# Editing a nanobody against an Actinomyces F420-dependent NADP oxidoreductase

The target was an F420-dependent NADP oxidoreductase from Actinomyces, possibly a single domain of it: MSGVERAANTPVRRAAVIGSGAWGTTFASLLAQAGTPTTIWARRREVADEINAGTNERYVPGHRLPSGLEATTDLTGAVKGAGVVVVAVPSQEAEGGPGTRPKHAG

The starting binder was a 113-residue nanobody (VHH): QVQLQESGGGLVQPGGSLRLSCAASGTTFNLILMGWYRQAPGKERELVASILGASNTRYAESVEGRFTISRDNVKNTLYLQMNSLKPEDTAMYYCRDFNFNSWGQGTQVTVSS

A model of the two together, with the target as the first chain:
Amino acid sequence: MSGVERAANTPVRRAAVIGSGAWGTTFASLLAQAGTPTTIWARRREVADEINAGTNERYVPGHRLPSGLEATTDLTGAVKGAGVVVVAVPSQEAEGGPGTRPKHAG
Amino acid sequence: QVQLQESGGGLVQPGGSLRLSCAASGTTFNLILMGWYRQAPGKERELVASILGASNTRYAESVEGRFTISRDNVKNTLYLQMNSLKPEDTAMYYCRDFNFNSWGQGTQVTVSS
């Protein structure tokens, strides 16, 4: 209840999702499907270009990604102006980072 | 971590129906993309159907129109409704979580003619 009231009068403009693996892409897709414009940051240009073309076959095989989702390799650009930033990189890639993801067997 | 357990397989006549279930336990809030695979003897495991979120679904051409994937997020259970079954559908069916790349142990479906 309290969290909703804090944000009730300020719509989330754009979300940024940092990471383009399975969780990052699928979570960003949920946000976009719910109507939140969402930018994924991807380390590799090839991945960003594929997401912008509407797919991510390595991690979301066979599914068309929603139209409210875009990708960039520019981390600063992804975060600038975002109303919420979600960190979705694997813990190995975020070595020593303060944010943690749920662990999973690799 | 996620544990997946399939059930609902069995022996059925051609044209019959079965409903498979996959119960998920553990850290289930990250289960956004899930699917069903099958593996017939001597063949590679193949994707049958997958679901992204609540309603974004994908089917193999061989099962489209006959199979329906769905999920119940309250029960953390993934379903595969299989109608108009054919002998070619005989296989071990596996539930997969794409986010953790976890697999269940499988449930056997046998369509005998």

The target site combined a helical face (A22, W23, T26, F27, S29, L30, Q33) with a loop running from Y59 to P66. Numbering is sequential along each chain and follows no antibody scheme. All structures and effects on binding came from computational prediction, and none was measured.

In the starting binder's CDR1, N30 hydrogen-bonded to and lay against target W23, I32 rested on target T26, F27 and L30, and L33 touched target T26, V60 and H63. In CDR2, S50 and N56 hydrogen-bonded to target H63, L52 sat against target T26 and H63, and R58 lay over target G62 and H63, bonding to the G62 backbone. In CDR3, F98 met target P61 and N99 hydrogen-bonded to target T26.

Each design was built on the best design so far and compared with it. Edits are always in the binder and were carried forward only when the design improved.

## Design 1: F29→L, L33→D, S50→D

With F29→L, L33→D and S50→D, the nanobody ranked far worse than the start, and no reliable pose emerged. Binder F29 had made no steady contact, but the two aspartates replaced a leucine against target V60 and a serine bonded to target H63. Burying two negative charges there may have been costly.

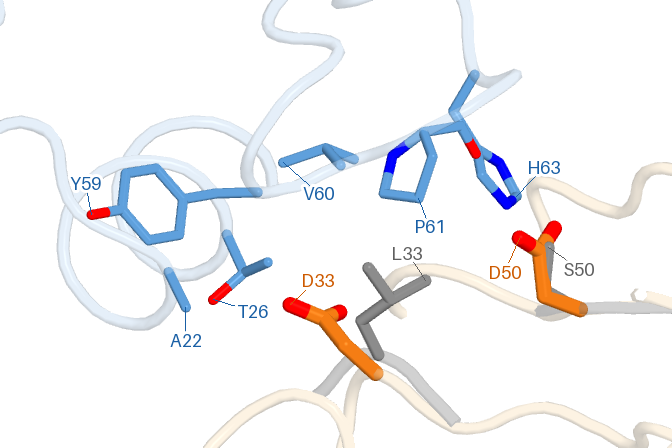
L33→D and S50→D overlaid on the earlier pose near target T26, V60 and H63, with old side chains gray, new ones orange and target residues blue. Here and below, any dashes link polar atoms that lie close in one sampled model; a bond that most other predictions lack is treated as absent in the text.

## Design 2: L33→M, I51→Y, N56→S

The combination of L33→M, I51→Y and N56→S scored far below the start. Its placement on the target was uncertain. Methionine kept position 33 nonpolar, but tyrosine added bulk where binder I51 had only grazed target H63, and serine may have been too short to reproduce N56's hydrogen bond to that histidine.

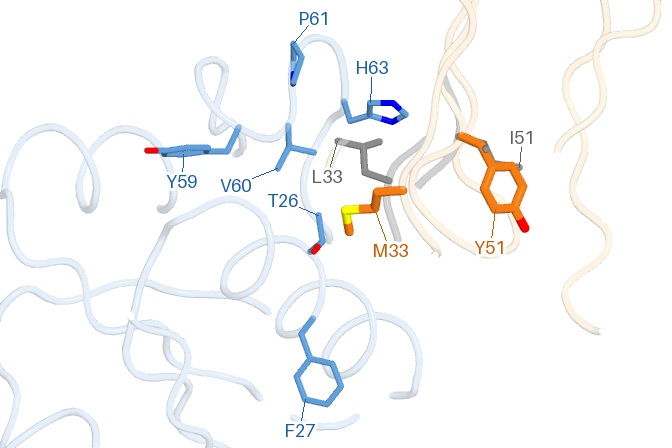
L33→M and I51→Y overlaid on the earlier pose near target T26, V60 and H63.

## Design 3: F29→M, N99→I, F100→L

Together, F29→M, N99→I and F100→L were computed to be strongly unfavorable, leaving no dependable binding mode. Neither phenylalanine had consistently touched the target. Isoleucine could not supply N99's side-chain hydrogen bond to target T26, but changes in the binder's loop shapes could equally have been responsible.

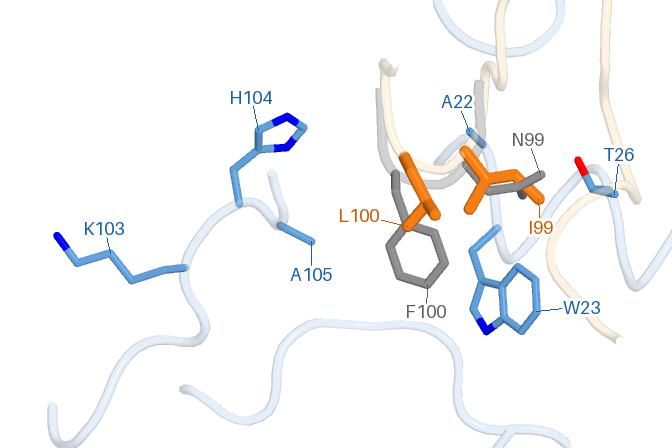
N99→I and F100→L with target A22, W23 and T26.

## Design 4: L33→Y, F98→S, F100→Y

A design carrying L33→Y, F98→S and F100→Y was predicted to bind far more weakly. The model could not place it with confidence. Serine removed the aromatic ring that had rested on target P61, a pairing that generally suits proline, though the two new tyrosines prevent assigning the loss to that edit.

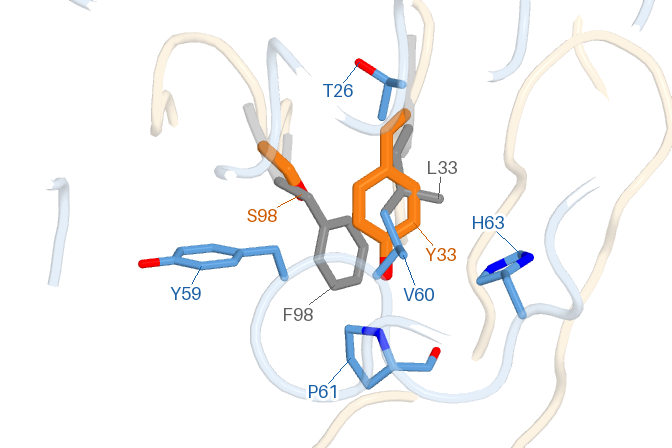
L33→Y and F98→S with target T26, V60, P61 and H63.

## Design 5: S50→R

On its own, S50→R ranked far worse and gave no trustworthy pose. The small serine had hydrogen-bonded to target H63, amid several other binder residues surrounding that histidine. A long, charged arginine probably did not fit the space.

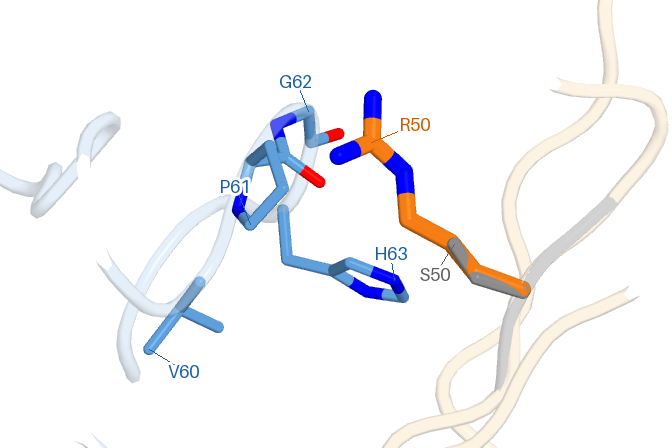
S50→R overlaid on the earlier pose beside target V60, P61, G62 and H63.

## Design 6: N30→L, I51→N, N99→T

The variant with N30→L, I51→N and N99→T was expected to be a much weaker binder. It found no convincing position on the target. The edits replaced both asparagines bonded to the helical face, at target W23 and T26, and made the largely non-contacting position 51 polar. Their separate effects remained unknown.

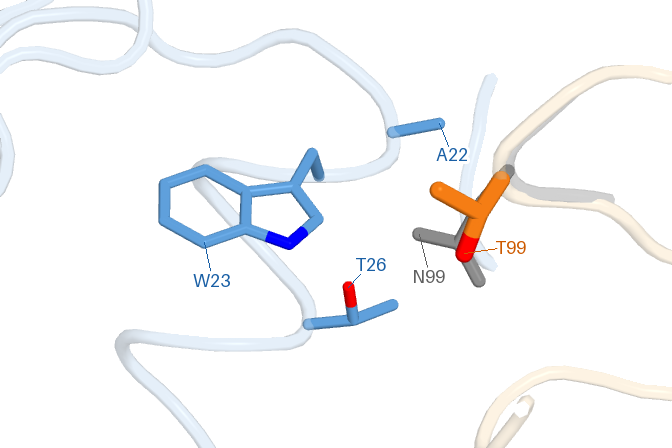
N99→T overlaid on the earlier pose near target A22, W23 and T26.

## Design 7: L52→R, G53→V

Pairing L52→R with G53→V scored far below the start, with the pose unresolved. Arginine brought a charge to where leucine had lain against target T26 and H63, plausibly a poor match. Valine added a side chain branched close to the backbone where glycine had just brushed target L30.

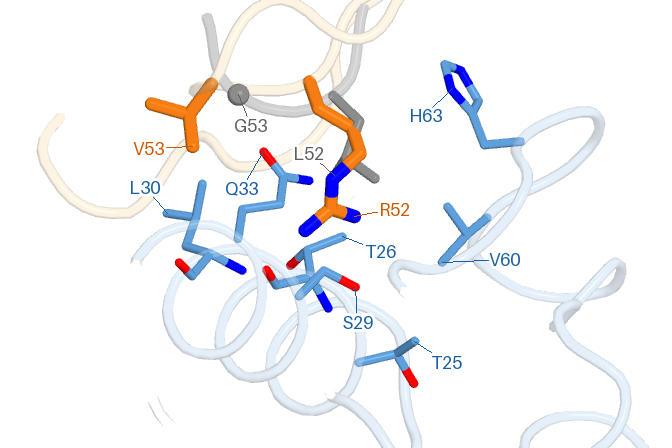
L52→R and G53→V overlaid on the earlier pose near target T26, S29, L30 and H63.

## Design 8: L52→A, F98→Y

L52→A with F98→Y was computed to be very unfavorable. No reliable complex was obtained. Alanine removed most of the side chain bridging target T26 and H63, which may have left a gap, while tyrosine added a hydroxyl to the ring that had met target P61.

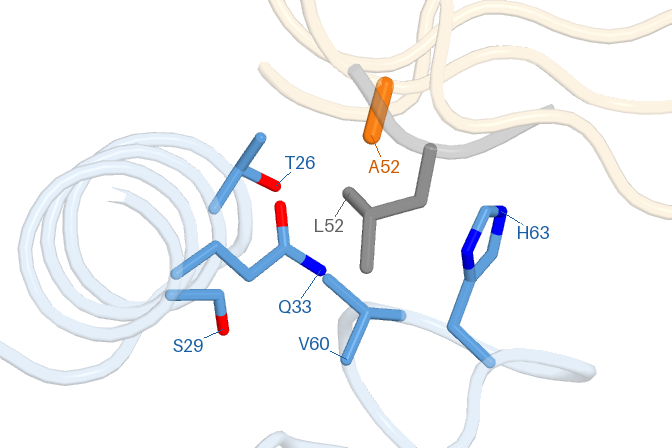
L52→A with target T26, S29, V60 and H63.

## Design 9: S50→N, N56→Q

The edits S50→N and N56→Q ranked far worse, so the starting nanobody remained the best design so far. The variant's pose was uncertain. Both original residues had hydrogen-bonded to target H63, and both replacements were polar but longer, suggesting that reach and geometry mattered as well as polarity.

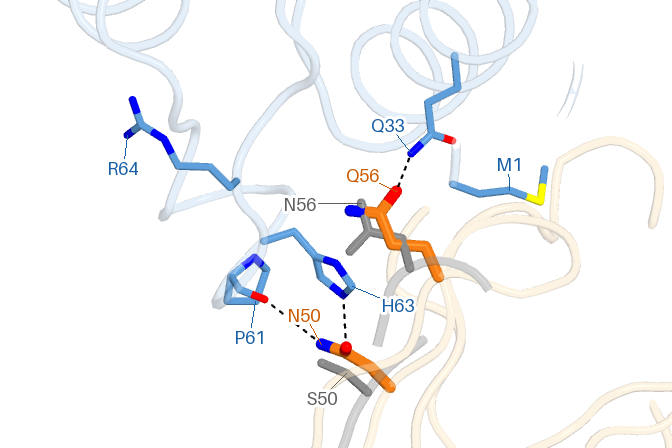
S50→N and N56→Q with target P61, H63 and R64.

## Design 10: L33→Y, A54→D

Combining L33→Y with A54→D scored above the start, and both edits were carried forward. Tyrosine touched the same target residues as leucine had: T26, V60 and H63. Aspartate came just within reach of target Q33, where alanine had made no steady contact. The pose shifted, and binder N30 lost its hydrogen bond to target W23.

These contacts do not clearly explain the gain, and neither edit was tested alone. They did show that tyrosine at 33, also present in design 4, could be accommodated.

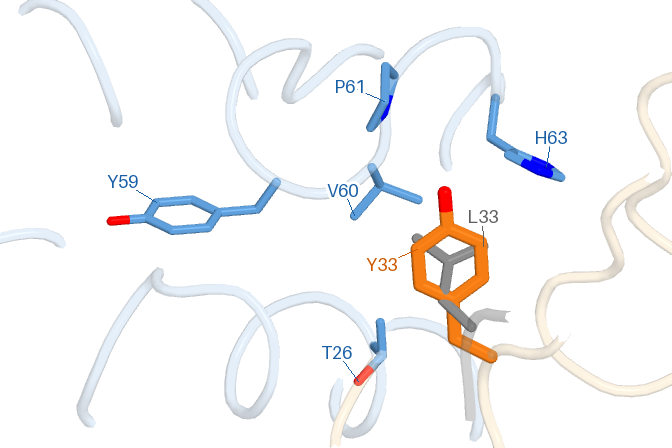
L33→Y with target T26, V60 and H63.

## Design 11: L52→F

L52→F was predicted to bind more weakly than design 10. Phenylalanine kept leucine's contacts with target T26, S29 and H63 and added T25, V60 and L65. The pose moved, however: binder N99 came to rest on target T26, while binder Y33 lost T26 and I32 lost target F27. The larger ring seemed to gain its contacts at its neighbors' expense.

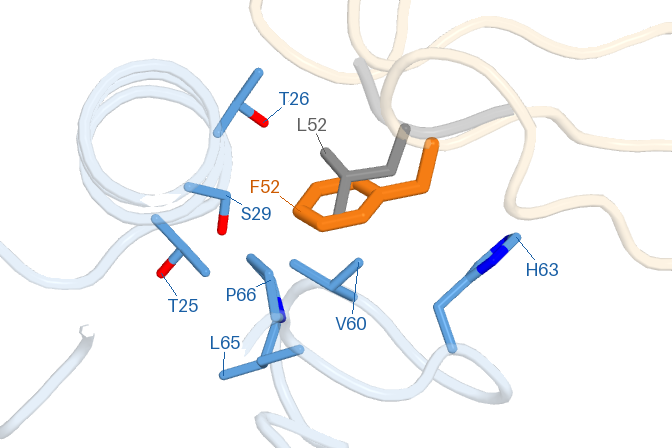
L52→F with target T25, T26, S29, V60, H63 and L65.

## Design 12: S50→R

Applied to design 10, S50→R scored far below it. As in design 5, replacing the serine bonded to target H63 left no credible pose. The same result in two backgrounds supported the idea that this position had little room.

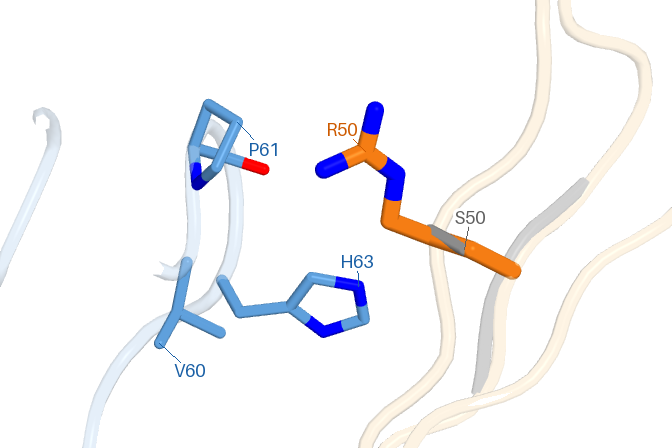
S50→R overlaid on the earlier pose near target V60, P61 and H63.

## Design 13: N56→T

The single edit N56→T was expected to give a far weaker binder, and its docking was uncertain. In design 10, N56 lay against target H63, hydrogen-bonded to it through both side chain and backbone, and also bonded to the backbone of target R64. Threonine, shorter and branched, probably could not sustain that network.

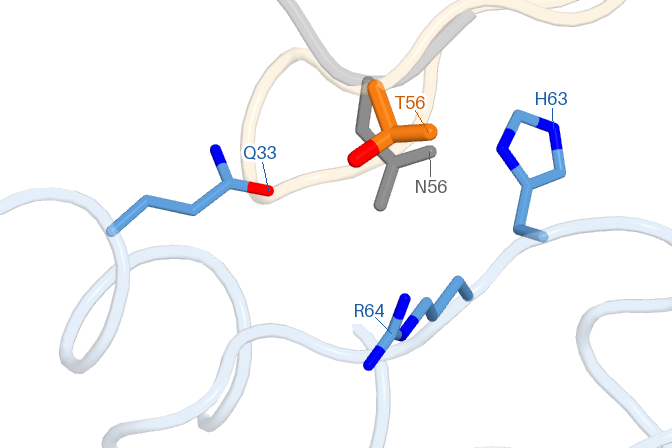
N56→T overlaid on the earlier pose near target H63 and R64.

## Design 14: G53→L

G53→L was computed to be favorable and joined Y33 and D54 in the best design so far. Glycine had only skimmed target Q33, whereas leucine settled against target S29, L30 and Q33. The pose shifted, and binder N99 gained a hydrogen bond to the backbone of target W23. Leucine likely helped by covering helical surface that glycine, lacking a side chain, had left open.

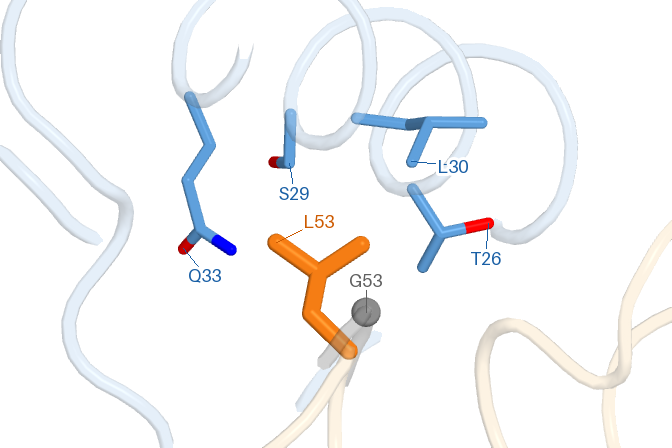
G53→L with target S29, L30 and Q33.

## Design 15: Y33→L, L52→F

Making Y33→L and L52→F together ranked worse than design 14. At position 33, leucine kept only target V60, giving up T26 and H63. Phenylalanine at 52 also left target T26, keeping H63 and adding S29, V60, L65 and P66.

Elsewhere, binder L53 reached target P66, F98 reached target P61 and F100 reached target W23, but binder N56 lost its hydrogen bonds and packing with target H63. The new nonpolar contacts apparently did not make up for what was lost at T26 and H63.

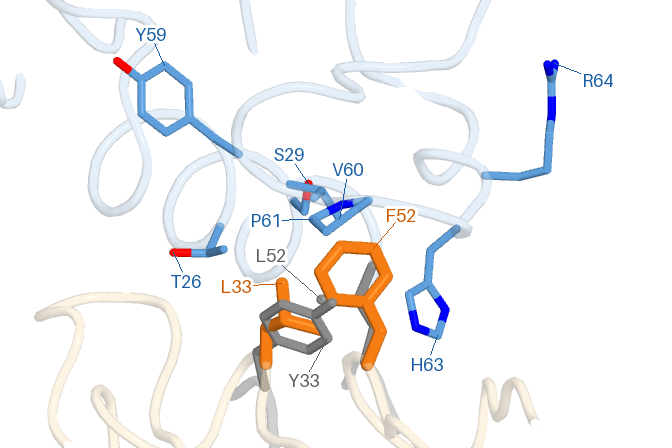
Y33→L and L52→F with target T26, S29, V60 and H63.

## Design 16: Y33→L, L52→F, N99→M

With Y33→L, L52→F and N99→M, the nanobody was predicted to bind more tightly than design 14, and all three edits were kept. Binder L33 and F52 made the same contacts as in design 15. Methionine traded asparagine's hydrogen bonds to target T26 and the W23 backbone for packing across target W23, T26 and F27.

The pose shifted. Binder L53 exchanged target L30 for P66, F98 met target P61, and R58 bonded to the target G62 backbone, while N56 again lost its hydrogen bonds to target H63.

Only N99→M separated this design from design 15, so it accounted for the improvement in this background. Its long, flexible, nonpolar side chain probably suited the aromatic patch and covered target T26, which positions 33 and 52 had vacated.

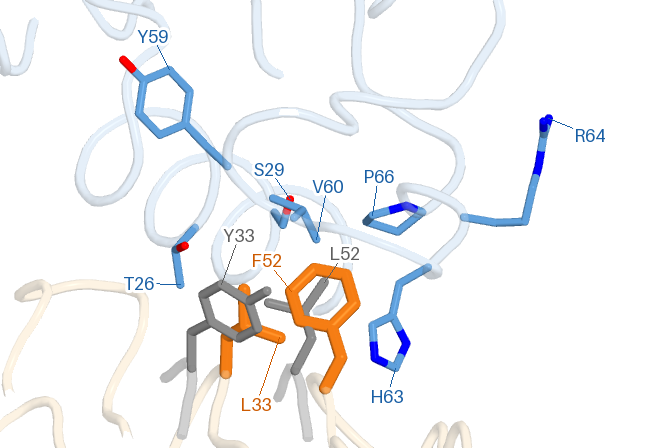
Y33→L and L52→F with target T26, S29, V60, H63 and P66.

## Design 17: R58→T, F100→Y

R58→T with F100→Y scored about level with design 16 and was not retained. Threonine still lay against target G62 and H63 but lost the hydrogen bond to the G62 backbone. Tyrosine kept phenylalanine's contact with target W23 and added a hydrogen bond to it. The edits may have offset each other, or both may have mattered little.

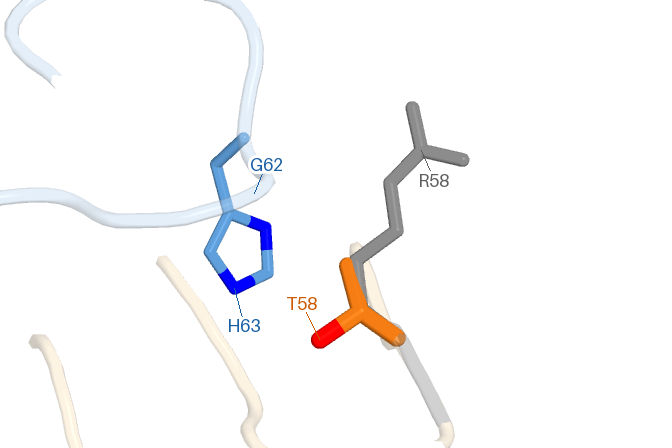
R58→T beside target G62 and H63, with the old binder overlaid on the new pose.

## Design 18: F29→S

F29→S was computed to be strongly unfavorable relative to design 16. Although binder F29 had made no steady contact at the start, it now lay against target F27, and serine lost that contact. The aromatic pairing had probably become important, though the ring may also have supported the shape of CDR1.

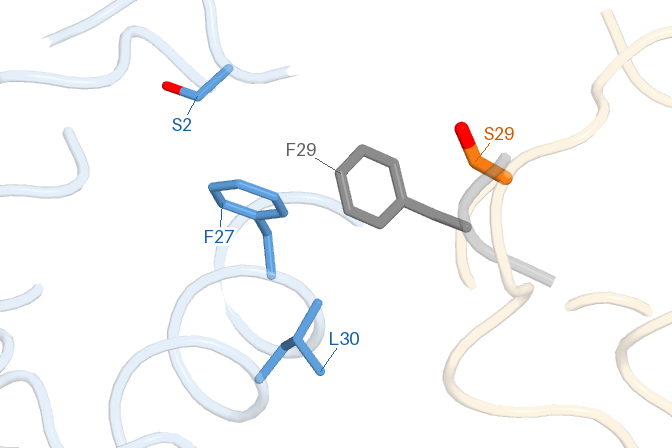
F29→S with target F27 and L30.

## Design 19: R58→K

R58→K left predicted binding essentially unchanged and was not carried forward. Lysine only brushed target G62 and H63, without arginine's hydrogen bond to the G62 backbone. Together with design 17, this suggested that the bond contributed little.

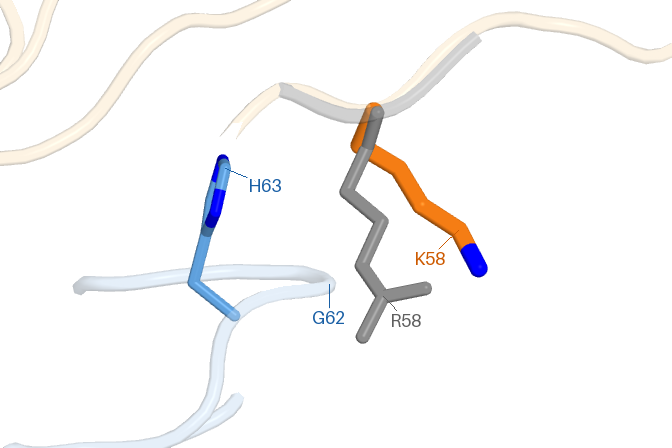
R58→K with target G62 and H63.

## The best design and what the target favors

Design 16 was the best overall, ranking far better than the start with a confidently predicted interface. Its net edits were L52→F, G53→L, A54→D and N99→M, as position 33 had returned to leucine.

Its sequence was: QVQLQESGGGLVQPGGSLRLSCAASGTTFNLILMGWYRQAPGKERELVASIFLDSNTRYAESVEGRFTISRDNVKNTLYLQMNSLKPEDTAMYYCRDFMFNSWGQGTQVTVSS

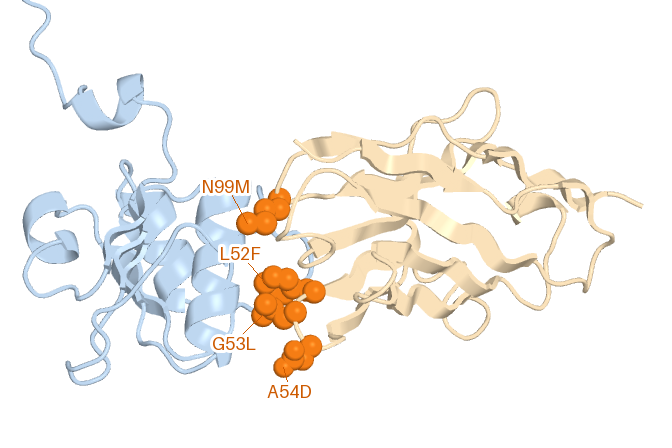
The whole final complex, with the target pale blue, the binder pale orange and side chains that differ from the start as orange spheres.

On the helical face, the predictions favored broad nonpolar coverage. Binder M99 spanned target W23, T26 and F27, flanked by an aromatic at 100 on W23, F29 on F27, and I32 on T26 and L30. Leucine at 53, beneficial as a single edit, ended up against target S29, Q33 and P66. Binder D54 also met Q33, though its own contribution was never isolated.

On the target loop, the favored arrangement placed binder L33 on V60, F98 on P61, and a small hydrogen-bonding serine at 50 beside H63. Binder F52 bridged target S29 and the loop, but designs containing it improved only when M99 was also present. Position 58 appeared tolerant.

The predictions argued against arginine at 50, serine at 29 and, at least while N56 bonded to target H63, threonine at 56. Charge at 33 or 52 and small residues at 52 or 98 also looked risky, but were tested only alongside other edits. Overall, the predictions favored covering the target's W23, T26 and F27 patch with hydrophobic side chains while preserving a close polar fit at H63.